Designing a nanobody against a DUSAM domain-containing protein

The target is a DUSAM domain-containing protein from Archangiaceae, or possibly one domain of it: MNEPHDWDKVLGLYARLERNEAIEPNADVHALCRRVARDVAISDDDAERALLTTQGTETLVREMRRRIFEGSRRLSRAFAESDRRKKSGDVAGAREVLEGVLAVEIVPLYRQHATTMLDYVDDPED

The starting binder is a nanobody, numbered sequentially along its chain: DVQLVESGGGLVQPGGSLRLSCAYSGSDLSIIVWDWYRQAPGKERELVAGIGDADSFFADSTNYADSVKGRFTISRDSAKNTVYLQMNSLKPEDTAVYYCNADVSYWFMFFEYWGQGTQVTVSS

Predicted complex (target, then binder):
Amino acid sequence: MNEPHDWDKVLGLYARLERNEAIEPNADVHALCRRVARDVAISDDDAERALLTTQGTETLVREMRRRIFEGSRRLSRAFAESDRRKKSGDVAGAREVLEGVLAVEIVPLYRQHATTMLDYVDDPED
Amino acid sequence: DVQLVESGGGLVQPGGSLRLSCAYSGSDLSIIVWDWYRQAPGKERELVAGIGDADSFFADSTNYADSVKGRFTISRDSAKNTVYLQMNSLKPEDTAVYYCNADVSYWFMFFEYWGQGTQVTVSS
């Protein structure tokens, strides 16, 4: 049995905000927010400051969602474009696309996947 | 590409009922959150109802805009990747294009999808 991923839970909090439901400030919500803030490269100091108020908590949840969805879109587009360039014989261009992700991406998980793909970009087999 | 597909819209008299469906097919995506939005002519898109997927931590409950409470019911069939909106006691003010929206996950990536919309017209 898989436990819900912390990021899925933050998306649930975000959905409640978009539905004008209050996020009840409790220890479980704050612990979740601290964990996910770290996952998306928000400093502990910034996370703690945000969690001092209801509005700060809501802002934090929206920012965490933004980083997750923007990172997902950025990575997905880069993988597709890098693959297209590699298949057309433009290995240097395929590498450049993946390096472009690392130039702007701060979320560790998405940086890790971009780096992994870079390790394979020179592989001659598609 | 696989997309969200709404159905069930149409023309109905005031006081009537419609049931909208939205399905996501042909994919191994995990759906986390479903929402129905609507947009009447000349107005901004507004949230109508939302429901969390069974695996979501905080989104197992339903939510409704005040203007539809007691008249509309959102539900889902997770086995079919389908969400429904049962609309009863329809009023002319409910006339709008209704959109399905979903937050989904695929591996470590997260995406938002919108349907194309289905027209609901409530008129005598």
């Amino acid at each position: 049995m898989n436990e819900p991923h912390d990021w899925d839970k933050v998306l649930g909090l975000y959905a409640r905000l978009e539905r004008n439901e209050a996020i009840e400030p409790n220890a479980d919500v704050h612990a979740l927010c601290r964990r996910v803030a770290r996952d998306v490269a928000i400093s502990d100091d910034d996370a703690e400051r945000a969690l001092l108020t209801t509005q700060g908590t809501e802002t934090l949840v929206r920012e965490m969602r933004r980083r997750i969805f923007e990172g997902s879109r950025r990575l997905s587009r880069a993988f597709a474009e890098s693959d297209r360039r590699k298949k057309s014989g433009d290995v240097a261009g395929a590498r450049e696309v993946l390096e472009g992700v690392l130039a702007v991406e701060i979320v560790p998980l998405y940086r890790q996947h971009a780096t992994t793909m870079l390790d394979y970009v020179d592989d001659p087999e598609d | 590409d696989v997309q969200l597909v709404e159905s069930g819209g149409g023309l109905v008299q005031p006081g009537g009922s419609l049931r909208l469906s939205c399905a996501y097919s042909g994919s191994d995506l995990s759906i986390i959150v479903w929402d129905w939005y609507r947009q009447a002519p000349g107005k901004e898109r507004e949230l109508v109802a939302g429901i969390g997927d069974a695996d979501s931590f905080f989104a197992d409950s339903t939510n409704y805009a005040d203007s539809v409470k007691g008249r509309f019911t959102i539900s889902r069939d997770s086995a079919k990747n389908t969400v429904y909106l049962q609309m009863n006691s329809l009023k002319p003010e409910d006339t709008a294009v209704y959109y399905c929206n979903a937050d989904v996950s695929y591996w470590f990536m997260f995406f938002e999808y919108w349907g194309q919309g289905t027209q609901v017209t409530v008129s005598s």

Nothing here is measured; every structure and outcome is a computed prediction.

When you put F57W, F108Y and F110S into the binder, predicted affinity falls sharply. Originally, F57 in CDR2 lies against the target's K9. In CDR3, F108 touches target L75, L109, Y110 and H113, while F110 nestles among target W7, L11, I68 and F69. Serine would leave that greasy pocket largely empty, but the variant cannot be placed reliably on the target, and no single substitution can be blamed. The starting design remains the incumbent, the best so far.

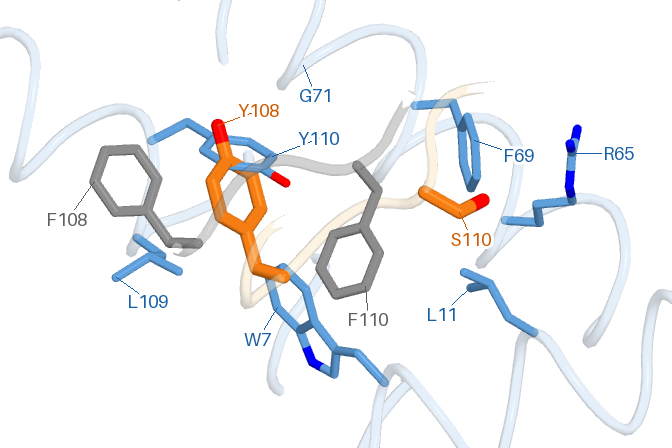
F110S and F108Y laid onto the earlier pose near target W7, L11, F69 and Y110, with old side chains gray, new ones orange and target residues blue. The close-ups each come from a single predicted structure, whose polar contacts are dashed; some don't hold up in repeat predictions, and the text doesn't count them.

Once D35L, F57Y and F111Y are considered together, binding is expected to drop far below the incumbent's. The binder's D35, in CDR1, forms a salt bridge with target R19, which leucine cannot do. The other substitutions add hydroxyls to rings that rest on target K9 (F57) and target S72 and S76 (F111). With no dependable pose, their separate effects are unknown, and all are dropped.

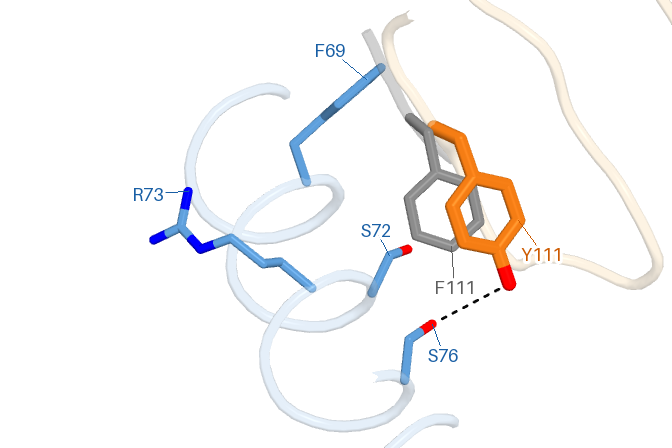
F111Y beside target F69, S72, R73 and S76.

With I51Y, F57A and M109E in place, predicted binding is much weaker. The binder's I51, in CDR2, only grazes target R19, and tyrosine adds bulk there. Alanine removes the ring that meets target K9, and glutamate puts a charge where CDR3's M109 lies against target S72 and S76. Any of these could hurt, but the binding mode is too uncertain to say which. The incumbent stays.

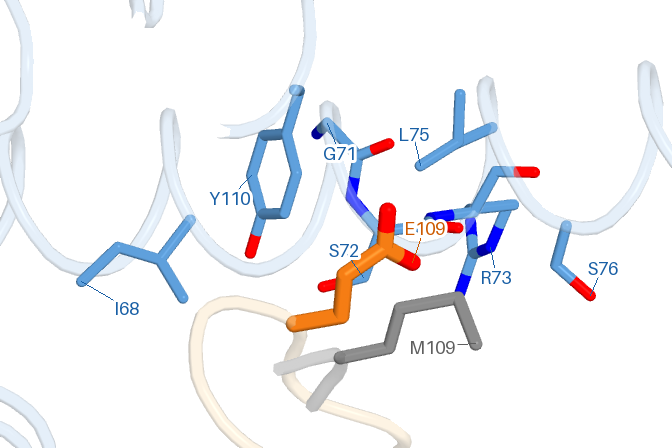
M109E laid onto the earlier pose, near target S72, L75, S76 and Y110.

In this model, G52N appears to leave the binder far better at binding the target. Glycine at this CDR2 position hardly reaches target R19, whereas asparagine hydrogen-bonds to it. The binder's F57 also gains contact with target V29. Arginine can donate hydrogen bonds in several directions, and this one already engages the binder's D35 and W34 backbone, so an added acceptor plausibly secures it further. This variant becomes the incumbent.

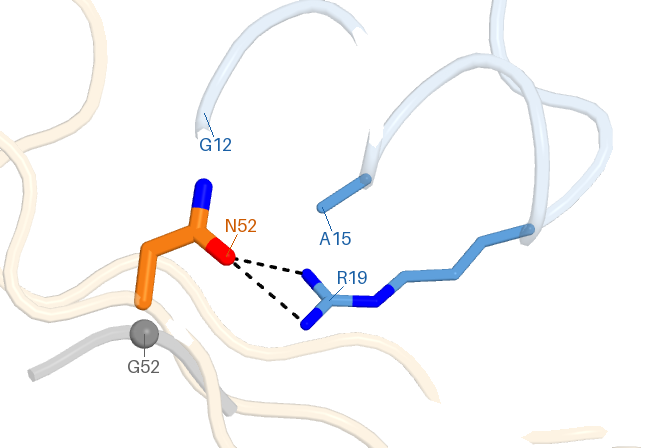
G52N with target G12, A15 and R19.

When you put D103N into the binder, predicted affinity falls. This CDR3 aspartate forms a salt bridge with target R65 and leans on target F69. Asparagine, similar in shape but neutral, gives up both and touches target L11 instead. The binder's F108 also leaves target L75, Y110 and H113 for H5 and W7, suggesting that the charge helps position the loop. D103 is kept.

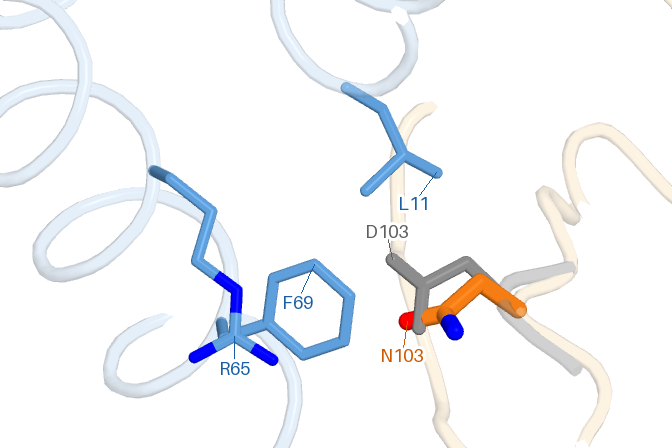
D103N with target L11, R65 and F69.

Once the V33M variant is considered, binding is expected to decrease relative to the incumbent. Valine and methionine at this CDR1 position both contact target A15, so the contacts do not explain the loss. Perhaps a compact, branched side chain fits better than a long, flexible one. Valine stays.

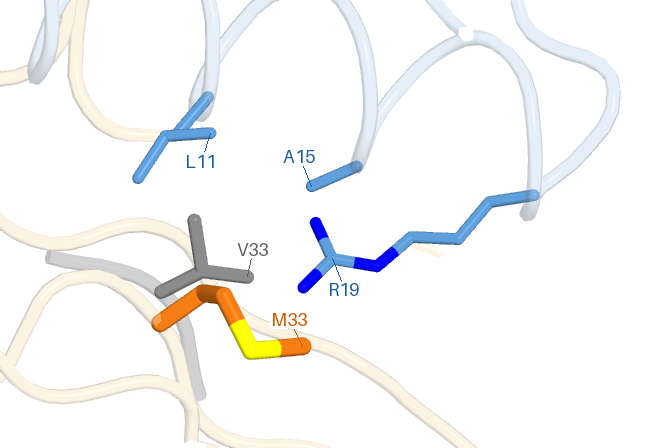
V33M with target L11, A15 and R19.

With I51W, F58Y and F110V in place, modelled binding is much weaker than the incumbent's. The binder's W51 still only brushes target R19. In CDR2, Y58 keeps target R16 and hydrogen-bonds to the E24 backbone, but loses G12 and L13. V110 retains much of its pocket yet no longer reaches target W7.

Elsewhere, the binder's N52 trades target R19 for the G12 backbone, F57 leaves target K9, and D103 loses its salt bridge. New contacts, including a salt bridge from binder D55 to target R16, apparently do not compensate. The cause cannot be isolated, and the variant is discarded.

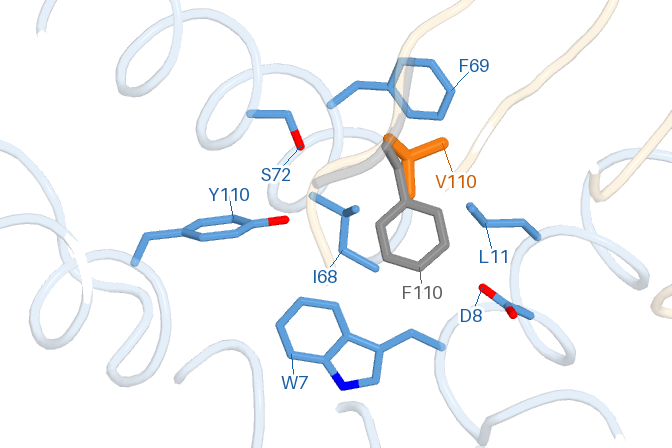
F110V among target W7, L11, I68, F69 and S72.

In this model, D35E, I51V and S105N together appear to leave the binder far worse at binding. Glutamate preserves D35's charge but adds length, which might misalign the salt bridge to target R19. The binder's I51 and S105 (in CDR3) only skim target R19 and D8, respectively. No trustworthy pose emerges to test that explanation, and the incumbent stands.

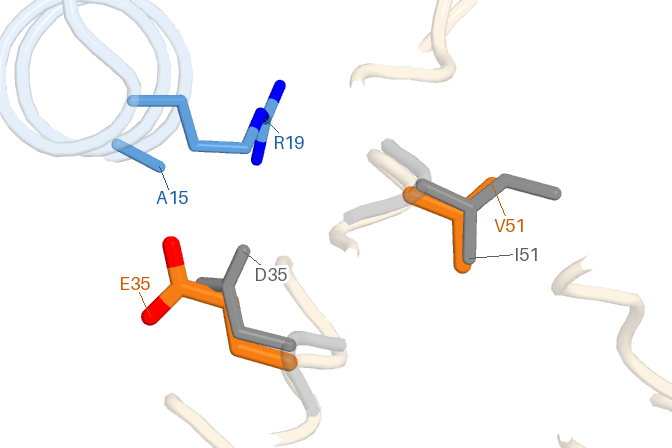
D35E and I51V near target A15 and R19.

When you put F111Y alone into the binder, predicted affinity falls steeply. The ring's packing against target S72 and S76 gives way to a hydrogen bond with S76. Meanwhile, the binder's F108 loses target L75, Y110 and H113, and its M109 moves onto L75 and Y110. The new bond seems to come at the cost of rearranging CDR3, so phenylalanine is retained. Both variants carrying Y111 fare badly, and this one shows that it suffices to do the damage.

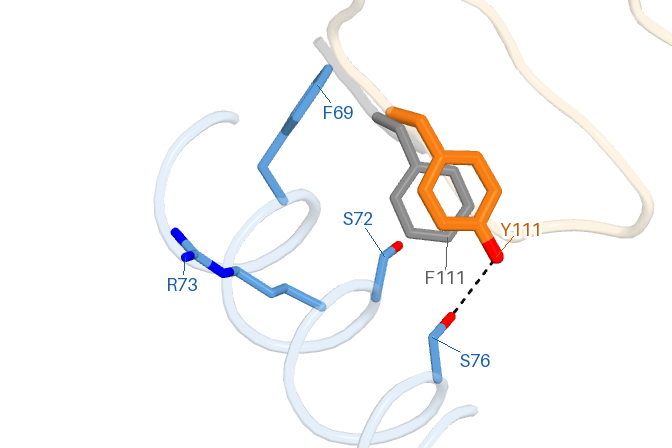
F111Y with target F69, S72, R73 and S76.

Once the V33P variant is considered, binding is expected to decrease greatly. Valine rests on target A15, but the proline variant has no reliable placement. Proline restricts the backbone and lacks an amide hydrogen, so it may distort the stretch that presents the binder's W34 and D35 to target R19. V33 again stays.

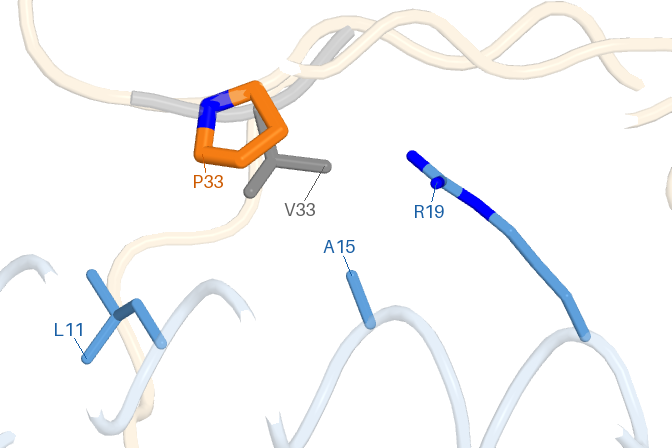
V33P laid onto the earlier pose, near target L11, A15 and R19.

With I32L, S56T and M109L in place, predicted binding is stronger than the incumbent's. In CDR1, L32 keeps isoleucine's contacts with target D8 and L11, and its neighbor V33 now reaches L11 too. In CDR2, T56 settles against target G12, where serine had no steady contact. The binder's L109 keeps target S72 but lets go of S76. Closer packing along the target's L11 and G12 may explain the gain, though the credit is shared. All three pass into the new incumbent.

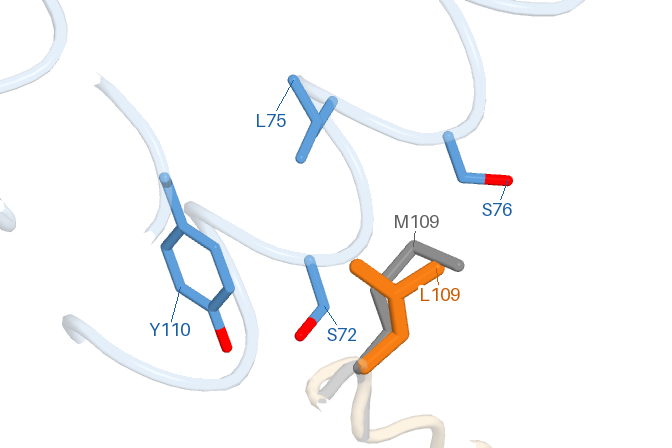
M109L with target S72, L75, S76 and Y110.

In this model, D55E, D103V and E112S appear to leave the binder much worse at binding. In CDR2, E55 loses aspartate's faint contact with target D8 and K9. In CDR3, V103 cannot form the salt bridge to target R65, and both it and S112 draw back from target F69. The binder's L32 and V33 also lose target L11, and W34 loses its backbone bond to R19. This agrees with D103N in suggesting that the charge at 103 matters, though the other substitutions may contribute. None is kept.

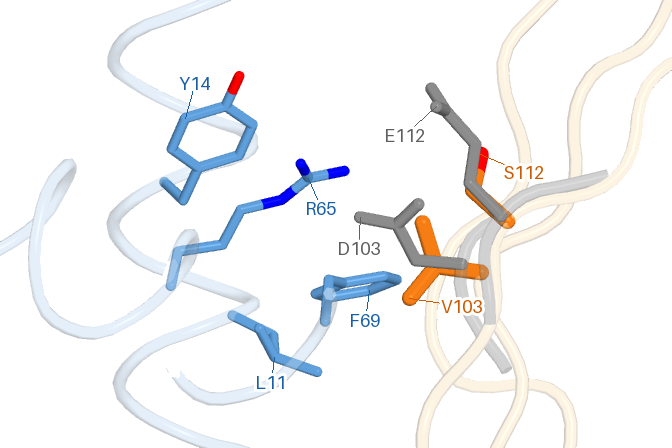
D103V and E112S with target L11, Y14, R65 and F69.

When you put F110Y into the binder, predicted affinity holds about level. Tyrosine keeps the packing against target W7, L11, I68 and F69 and the backbone hydrogen bond to S72, while a simple contact with D8 becomes a hydrogen bond. That bond may only repay the cost of taking a hydroxyl out of water. The incumbent is unchanged.

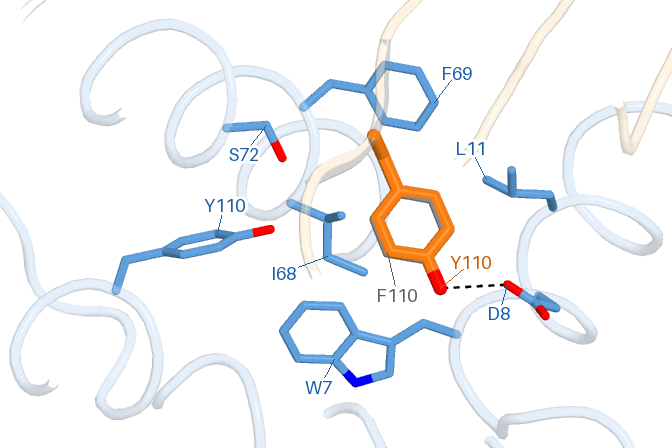
F110Y among target W7, D8, L11, I68, F69 and S72.

Once S30K, F58Y and F110Y are considered together, binding is expected to increase relative to the incumbent. In CDR1, K30 forms a salt bridge with target D8, where serine had no lasting contact. The binder's Y58 keeps target L13 and R16 and adds a hydrogen bond to the E24 backbone, while its Y110 again bonds to target D8. Since F110Y alone is neutral, the gain probably involves K30, Y58 or both. This variant becomes the incumbent. F58Y also appears in an earlier failed combination, a reminder that a group's result need not apply to each member.

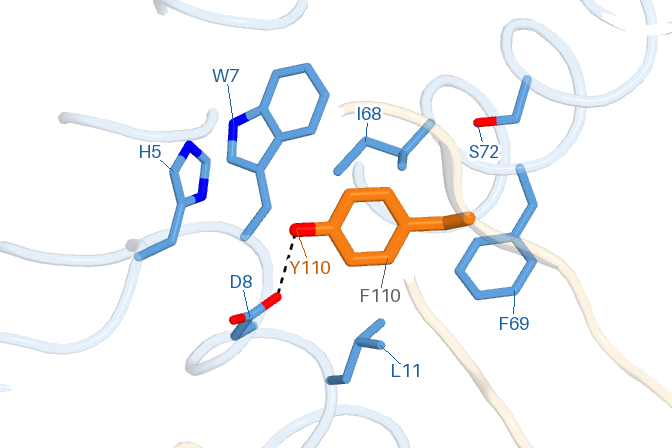
F110Y with target H5, W7, D8, L11, I68, F69 and S72.

With Y110L in place, predicted binding is much weaker. Leucine still touches target W7, I68 and F69 and keeps the backbone bond to S72, but loses L11 and the hydrogen bond to D8. The binder shifts, parting its N52 from target R19 and its D55 from target P4 and D8. Because phenylalanine does about as well as tyrosine here, the missing ring is a likelier cause than the missing hydroxyl. Tyrosine stays.

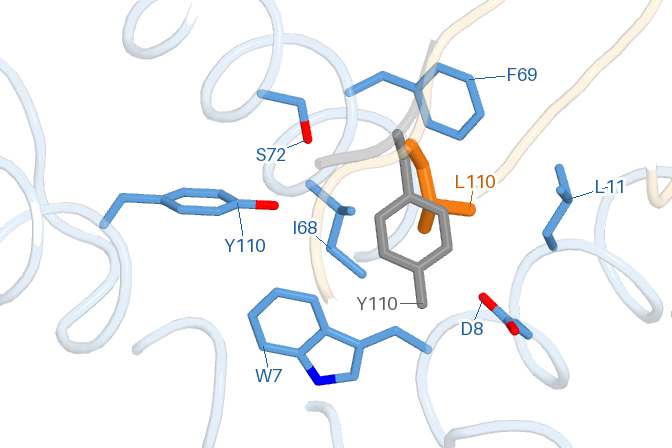
Y110L among target W7, D8, L11, I68, F69 and S72.

The best design overall carries S30K, I32L, G52N, S56T, F58Y, M109L and F110Y. It has a confidently modelled interface and is predicted to bind far better than the starting design: DVQLVESGGGLVQPGGSLRLSCAYSGSDLKILVWDWYRQAPGKERELVAGINDADTFYADSTNYADSVKGRFTISRDSAKNTVYLQMNSLKPEDTAVYYCNADVSYWFLYFEYWGQGTQVTVSS

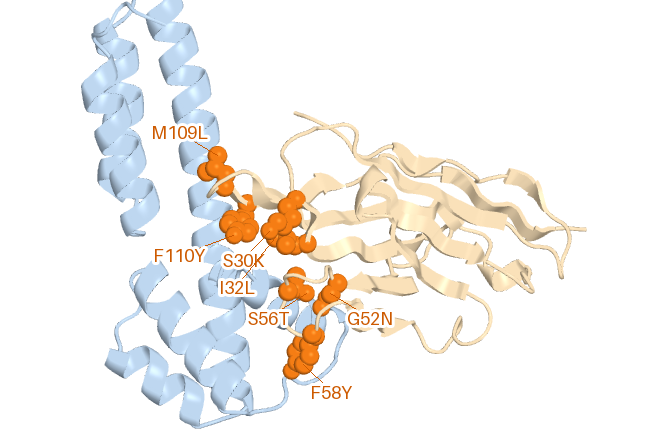
The final complex, with the target pale blue, the binder pale orange and side chains that differ from the start as orange spheres.

For this target, the predictions favor an aromatic ring, phenylalanine or tyrosine, at binder position 110, filling the pocket of target W7, L11, I68 and F69. Around it, they favor phenylalanines at binder 108 and 111 and an aspartate at 103 paired with target R65. Target R19 is the polar hub, served by the binder's W34 backbone, D35 and N52, the clearest single gain. Valine suits binder position 33 against target A15, while rings at 57 and 58 cover target K9, L13 and R16. The binder's K30, L32, T56, Y58 and L109 are supported only in combination.

The predictions argue against a nonaromatic residue at binder 110, a neutral one at 103, methionine or proline at 33, and tyrosine at 111. An added hydrogen bond seems worthwhile only when the surrounding packing survives it.